Client: My target is a bacterial MmcQ/YjbR family DNA-binding protein. The site mixes greasy side chains with polar and charged ones, largely on loops. How does a 63-residue minibinder cover the former without stranding the latter?

The target sequence is: MSLLTLEEIKATCLAKAGSSAGYPFGEGTLVFKVLDRMFALISEDENPLRLNLKCDPEDAQALRAQYPAIIPGYHMNKRHWNSLLLDGSLPEKLVHELIDHSYQLVVAKMSQAQQRKLRAVDRGS

The starting binder is: MKSIREQIFEAMEEFYDEFDRAGSPEARRLSERLDDLFEELVMGRRPDPELLEELRELVREAR

Folding the sequences together gives this model.
């Protein structure tokens, strides 16, 4: 287990195709979105850092039962969001997988046109 | 002084917790509507003031 830094989380989120970040609600809450849909929020001023991610509701409940640092989405829709407390207890690989899961859930609900746009951005070198 | 956007965000945080506590079918539908408003704010759109007032009334009724 390792302690993930704010910069590592930002790098992981921003590596996703079509991603961007901003502070739409003011200082302290960094929001990551793919095109125009959010897939992650991080509370930068908290210790431990709190990372909010979308999750399939059944998977979310299973994760909460297994990991004390995964809790119902704080100040979020608790059926669809988990909060990950980045206190060093969560495996780094799990955190990366959950970030990707959140991103993919958001992308999967987009129109086929939006999904094609994302594939074009990913290939556009 | 907090901006209107920040004030709405703080109210939304309270509404999420209140809707979860209420647990009714109506409260669940409001949670979905609140998610839509959340995304609108993320996109930089100005929320309809009448919508915000309606959400406040519905939270009060769901308690």
């Amino acid at each position: 287990m390792s302690l993930l830094t704010l910069e590592e989380i930002k790098a992981t989120c921003l590596a996703k195709a079509g991603s961007s970040a901003g502070y739409p609600f003011g200082e302290g809450t960094l929001v990551f979105k793919v095109l125009d849909r959010m897939f992650a929020l991080i509370s930068e001023d908290e210790n431990p850092l709190r990372l909010n991610l979308k999750c399939d509701p059944e998977d979310a409940q299973a994760l909460r039962a297994q990991y004390p640092a995964i809790i119902p989405g704080y100040h979020m829709n608790k059926r669809h969001w988990n909060s990950l407390l980045l206190d060093g207890s969560l495996p780094e690989k799990l955190v990366h997988e959950l970030i990707d899961h959140s991103y993919q859930l958001v992308v999967a609900k987009m129109s086929q046109a939006q999904q094609r746009k994302l594939r074009a951005v990913d290939r556009g070198s | 002084m907090k901006s209107i956007r920040e004030q709405i965000f703080e109210a939304m945080e309270e509404f999420y917790d209140e809707f979860d506590r209420a647990g009714s079918p109506e409260a669940r539908r409001l949670s979905e509507r609140l998610d839509d408003l959340f995304e609108e704010l993320v996109m930089g759109r100005r929320p309809d003031p009448e919508l915000l007032e309606e959400l406040r009334e519905l939270v009060r009724e769901a308690r």

Consultant: That depends on the shape and polarity of each side chain, and the binder offers the site its first two helices. All structures and binding effects here are computed, not measured. Each mutant is built on, and compared with, the best design so far, called the reference.

Client: I'm deciding whether to order the mutant with binder swaps F9K, D35Q and F38M. Does it bind better or worse?

Consultant: Worse, by prediction. In the starting design, F9 rests on target F25, D35 hydrogen-bonds to target N77, and F38 lies among target F25, M38, L41 and M76. The mutant has no reliable placement, so I can't apportion blame, and the reference stays.

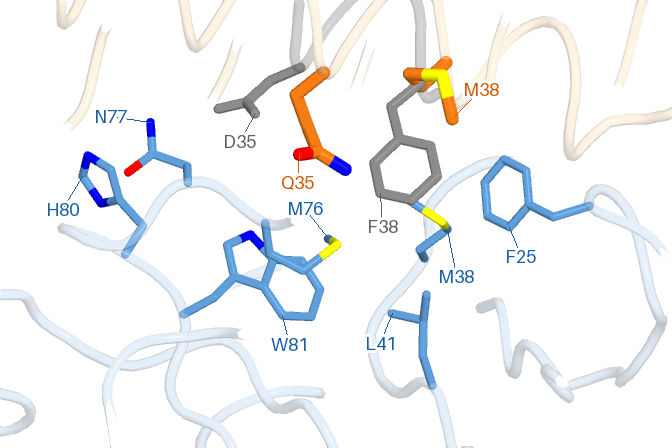
F38M and D35Q near target F25, M38, M76 and N77, with old side chains gray, new ones orange and target residues blue. Here and below, any dashes link polar atoms that lie close in one sampled model; the discussion ignores those that don't recur across predictions.

Client: Describe how the R5T, E13D, D17H, F38E mutant binds.

Consultant: It is predicted to bind more weakly, with an uncertain pose. In the reference, R5 hydrogen-bonds to the backbone of target P24, E13 touches target H75, and D17 bonds to target H75 and K78. Those contacts are at risk, and F38E would push a charge into a greasy patch, a plausible cost.

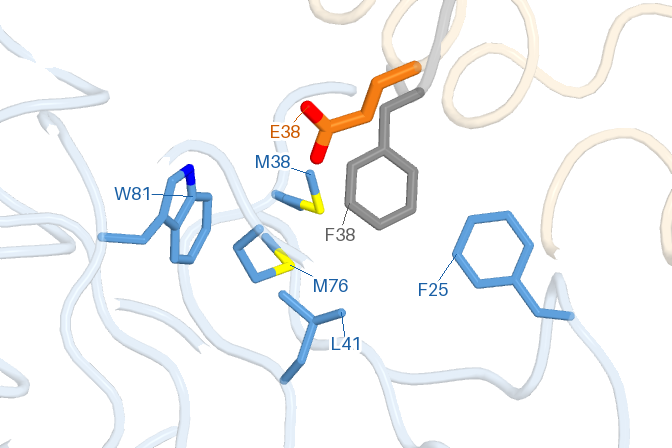
F38E, laid onto the earlier pose, near target F25, M38, L41 and M76.

Client: What is the net effect of F38M alone?

Consultant: A predicted gain, so it is carried forward. The methionine keeps target F25, M38 and M76 while giving up target L41. A flexible hydrophobic chain may fit here more easily than a rigid ring. This also points to F9K or D35Q as the trouble in the first mutant.

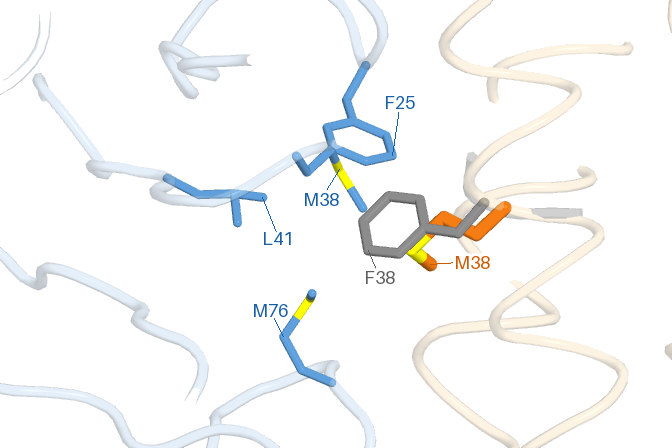
F38M beside target F25, M38, L41 and M76.

Client: Would you class binding with F9Q and R28E as increased, decreased or unchanged?

Consultant: Decreased, in the prediction. Q9 still meets target F25, though an amide is probably a poorer partner for that ring. E28 replaces a like-charge encounter with target R79 by a salt bridge, but binder E32 loses its own bridge to that arginine, so the pairing may merely have moved.

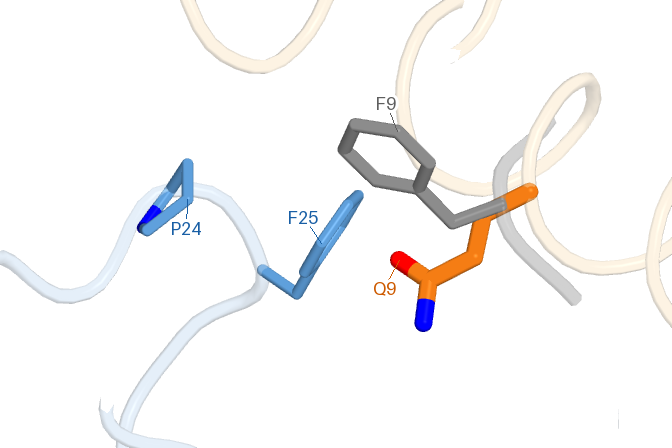
F9Q beside target P24 and F25.

Client: With D35P and E39R, does the binder become less sticky?

Consultant: Yes, far less, as modelled, and no dependable pose emerges. Proline cannot reproduce D35's hydrogen bond to target N77 and tends to disrupt helices. E39 lies against target R37 and bonds to the backbone of target M38, so arginine there could face repulsion.

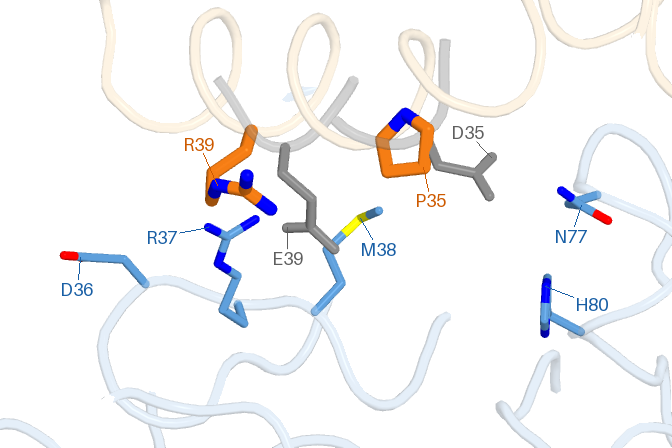
E39R and D35P, laid onto the earlier pose, near target R37, M38 and N77.

Client: What consequence do D35H and M43T have?

Consultant: Predicted binding becomes much weaker, and the placement is unclear. A bulky ring replaces the aspartate at target N77, while a short, branched residue replaces the methionine touching target D36. Either could hurt, though position 35 is a recurring suspect.

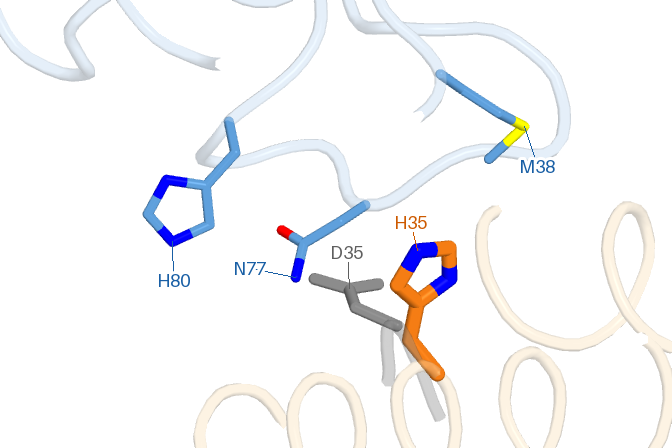
D35H, laid onto the earlier pose, near target M38, N77 and H80.

Client: Would a mutant with D35N and E39K be a better or worse one to order?

Consultant: Far worse, the predictions say, with no trustworthy pose. Asparagine keeps the size of the aspartate facing target N77 but drops its charge, and lysine brings a positive charge toward target R37. Losing both acids beside this basic surface may be the problem.

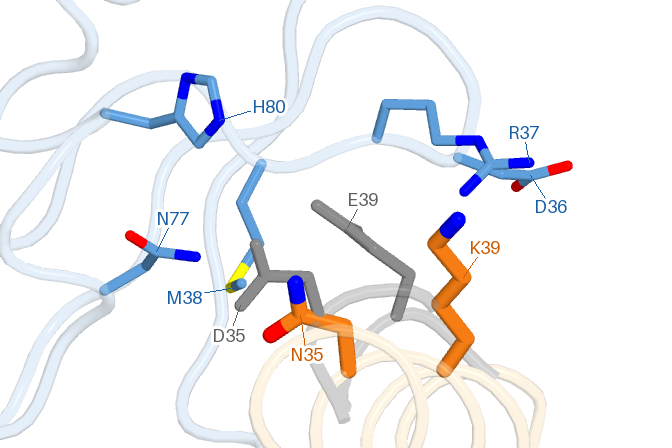
E39K and D35N, laid onto the earlier pose, near target R37, M38 and N77.

Client: How does the mutant with S31A and V42A compare?

Consultant: It is predicted to bind much more tightly and becomes the reference. Position 31 only grazes target N77 either way. V42 pressed on target P24, F25, K33 and M38; A42 keeps F25 and M38, and its backbone hydrogen-bonds to K33.

Binder R5 gains a bond to the backbone of target F25, and binder F9 and E13 reach target H75 and Y74 respectively, although the E32 salt bridge and M43 contact go. I infer that the smaller residue lets the binder settle closer, but neither swap appears alone.

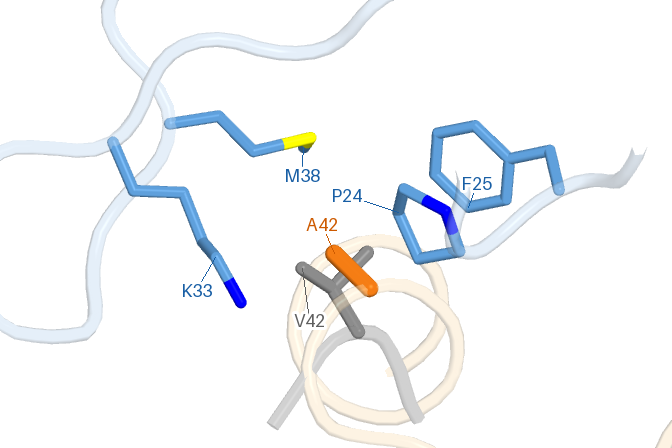
V42A beside target P24, F25, K33 and M38.

Client: What do F9D and E13Y do on balance?

Consultant: They give a large predicted loss and leave the pose unresolved. F9 covers target F25 and H75, a poor setting for a short acid. E13 lies along target Y74 and H75, bonds to the H75 backbone and pairs with target K78, a salt bridge tyrosine cannot make.

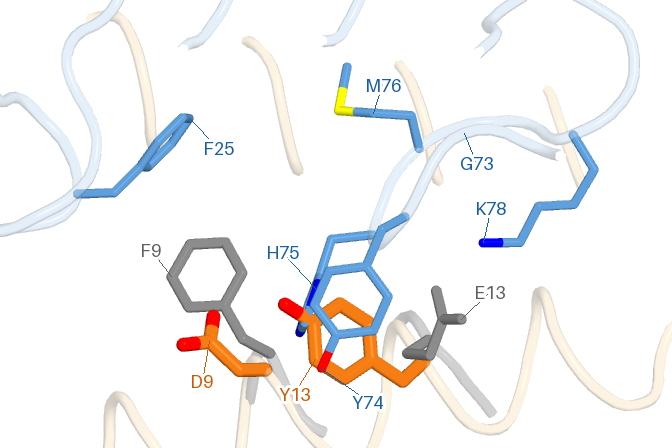
E13Y and F9D, laid onto the earlier pose, near target F25, Y74, H75 and K78.

Client: How would you classify binding with R5I and A42I?

Consultant: Decreased, as computed. I5 still touches target F25 but cannot hydrogen-bond to its backbone. I42 adds contact with target P24 yet loses the backbone bond to target K33, and binder E39 lets go of target M38. Despite new contacts from binder E6 and F9, bulk at 42 may prop the helix away.

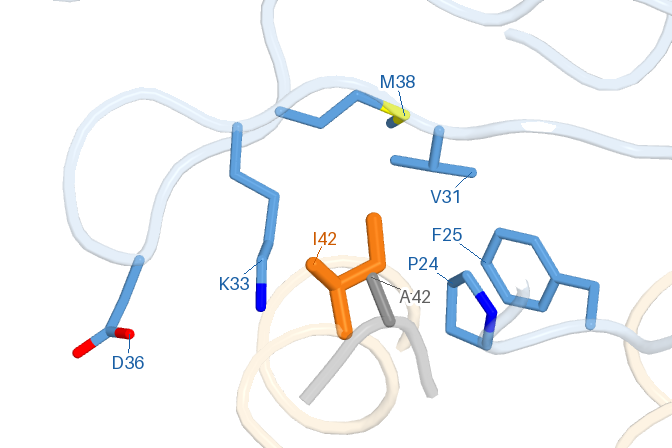
A42I beside target P24, F25, K33 and M38.

Client: Do F9Y, E13W, Y16L and R28Q make it less sticky?

Consultant: Yes, it is predicted to be less sticky. Y9 bonds to the backbone of target P24 but leaves target H75. W13 keeps only H75, giving up its backbone bond, target Y74 and the bridge to target K78. L16 loses target N77, and Q28 scarcely reaches target R79. New hydrogen bonds from binder D17 to H75 apparently don't compensate.

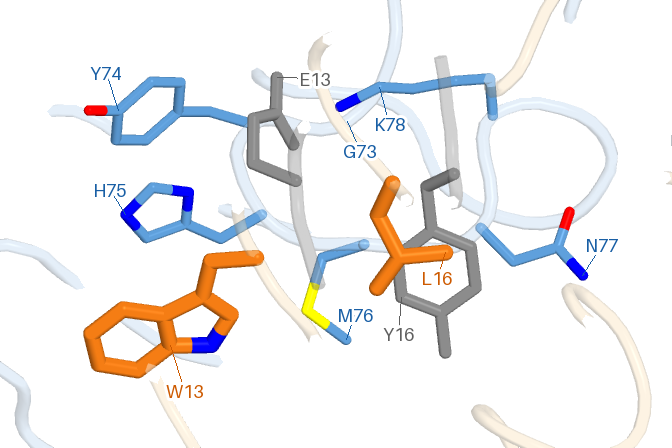
Y16L and E13W near target Y74, H75, M76, N77 and K78.

Client: What follows from F9M with P47F?

Consultant: Predicted binding becomes stronger, and both swaps are kept. M9 retains target F25 and H75 and adds a bond from its backbone to H75. In the binder's loop, P47 had no stable contact, whereas F47 settles against target F25 as binder A42 leaves it. Hydrophobic cover for that ring may help, but the credit can't be divided.

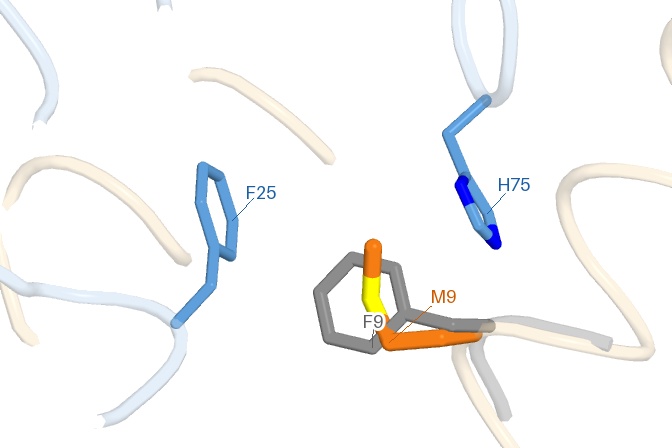
F9M beside target F25 and H75.

Client: If I order M12F, R28Y, M43R and L58I together, is binding better or worse?

Consultant: Better, by prediction, making this the reference. Y28 lies against target R79 without the former like charge, a plausible benefit. R43 touches target D36 as methionine did, though it approaches positive target R37. Positions 12 and 58 have no lasting target contact before or after, so any effect of theirs is presumably indirect.

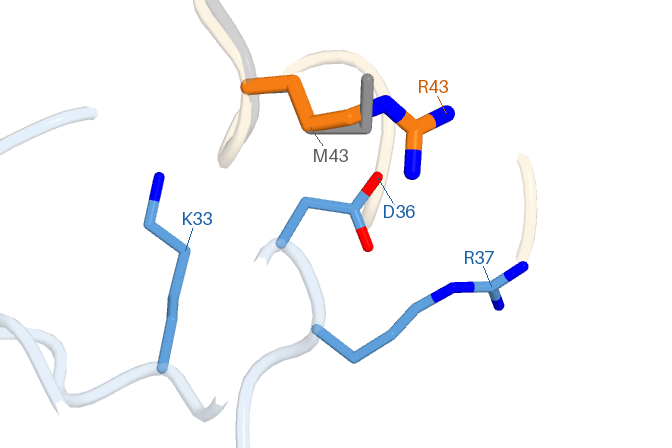
M43R beside target K33, D36 and R37.

Client: Describe the binding of the E32S, D35E mutant.

Consultant: It is expected to bind more weakly. Position 32 just brushes target N77 in both forms. E35 still hydrogen-bonds to N77 and adds a bond to target W81, but loses aspartate's snug packing on N77. Keeping the charge may not suffice when the chain is longer, though E32S could contribute.

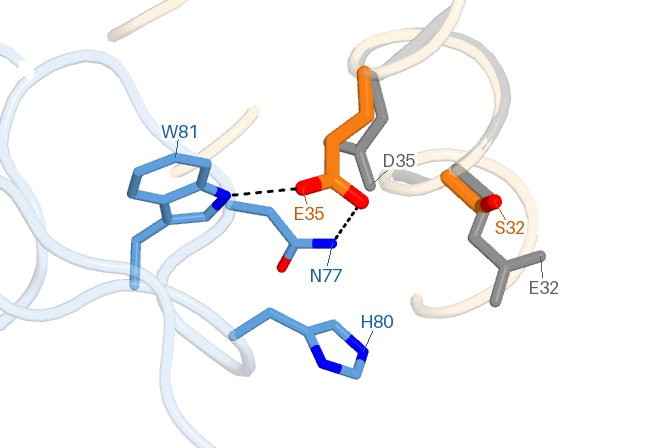
D35E and E32S near target N77, H80 and W81.

Client: What is the net effect of E10D, D17Q and V59A?

Consultant: A net gain is predicted, and all three are carried forward. Positions 10 and 59 hold no persistent target contact, and 17 by now only skims target K78 as either residue. Binder M9 even loses its backbone bond to target H75. The contacts don't explain this result.

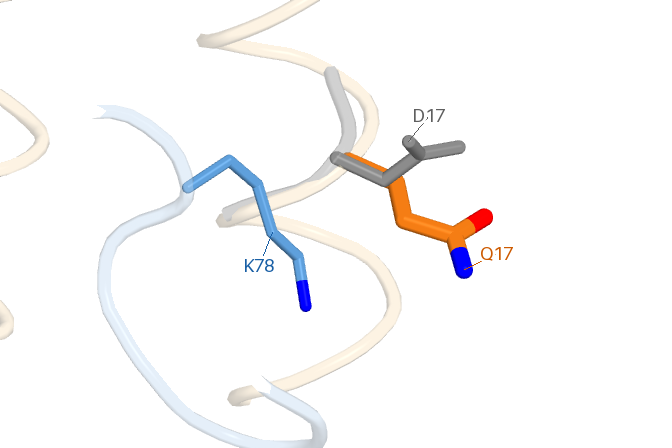
D17Q near target K78.

Client: Is binding increased, decreased or unchanged with E39T?

Consultant: About unchanged in the prediction, so the reference stays. E39 lay against target R37 and M38 and bonded to the latter's backbone; T39 hardly reaches R37. Binder M38 also loses target M38, while binder R43 gains a salt bridge to target D36, perhaps offsetting this. The acid at 39 looks dispensable here.

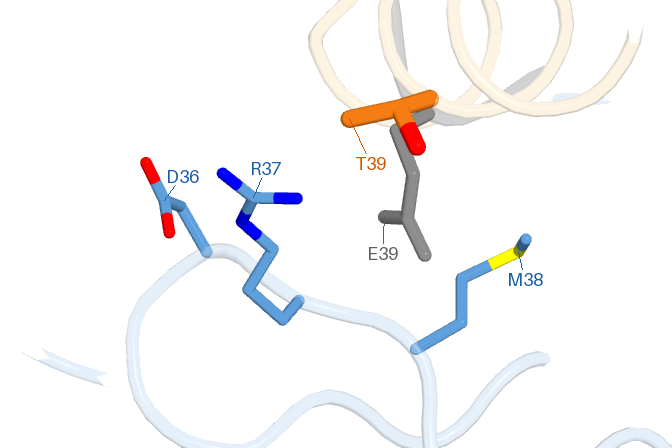
E39T beside target D36, R37 and M38.

Client: With R5W, Y16N, D35T and M38I, does the binder lose stickiness?

Consultant: Yes, a great deal by prediction, and its position is uncertain. The swaps replace R5's bond to the backbone of target F25, Y16's broad cover of target H75, M76 and N77, the aspartate at N77, and the flexible methionine in the greasy patch. No single culprit can be named.

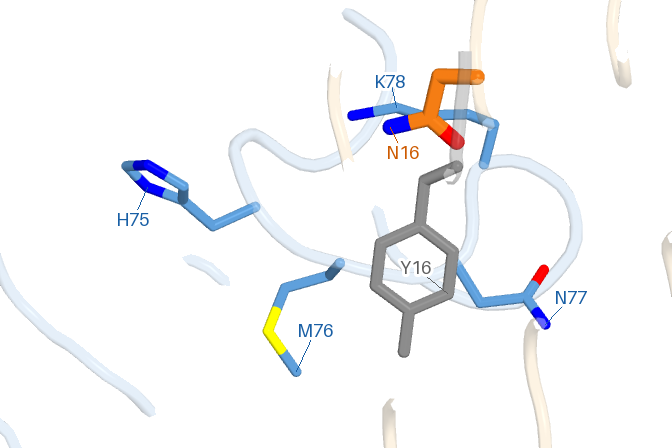
Y16N, laid onto the earlier pose, near target H75, M76, N77 and K78.

Client: Which design is best overall?

Consultant: The one completed by E10D, D17Q and V59A. It also carries F9M, M12F, R28Y, S31A, F38M, V42A, M43R, P47F and L58I. It is predicted to bind far better than the start, with a confidently modelled interface.

Its sequence is: MKSIREQIMDAFEEFYQEFDRAGSPEAYRLAERLDDLMEELARGRRFDPELLEELREIAREAR

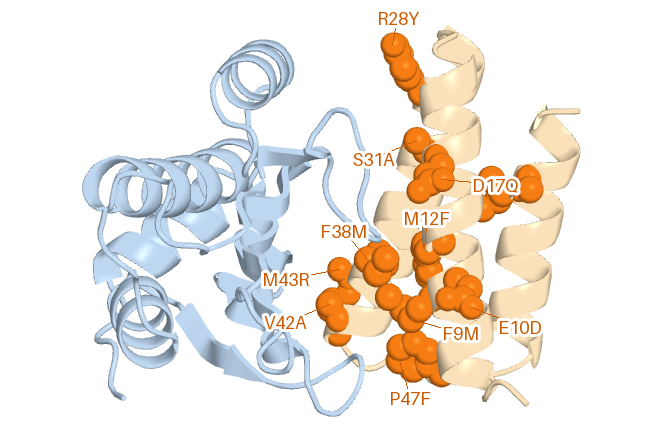
The final complex, with the target pale blue, the binder pale orange and side chains that differ from the start as orange spheres.

Client: So what does this target want from a binder?

Consultant: The predictions favor hydrophobic cover for target F25 from binder M9, M38, L41 and F47, with R5 bonding to its backbone. Methionine over phenylalanine at 38 is the one gain traced to a single swap. They also favor a small residue at 42, where the binder's backbone meets target K33.

Along the target loop from Y74 to R79, they favor binder E13 for hydrogen bonding and charge pairing, aromatic Y16 and Y28 for packing, and the short acid D35 at target N77. Every mutant replacing D35 fares worse, although each carries other swaps too. Position 39 tolerates threonine.

With the same caution about combined swaps, the predictions argue against charged or polar residues at 9, charge at 38, bulk at 42, aromatics at 13 and positive residues at 39.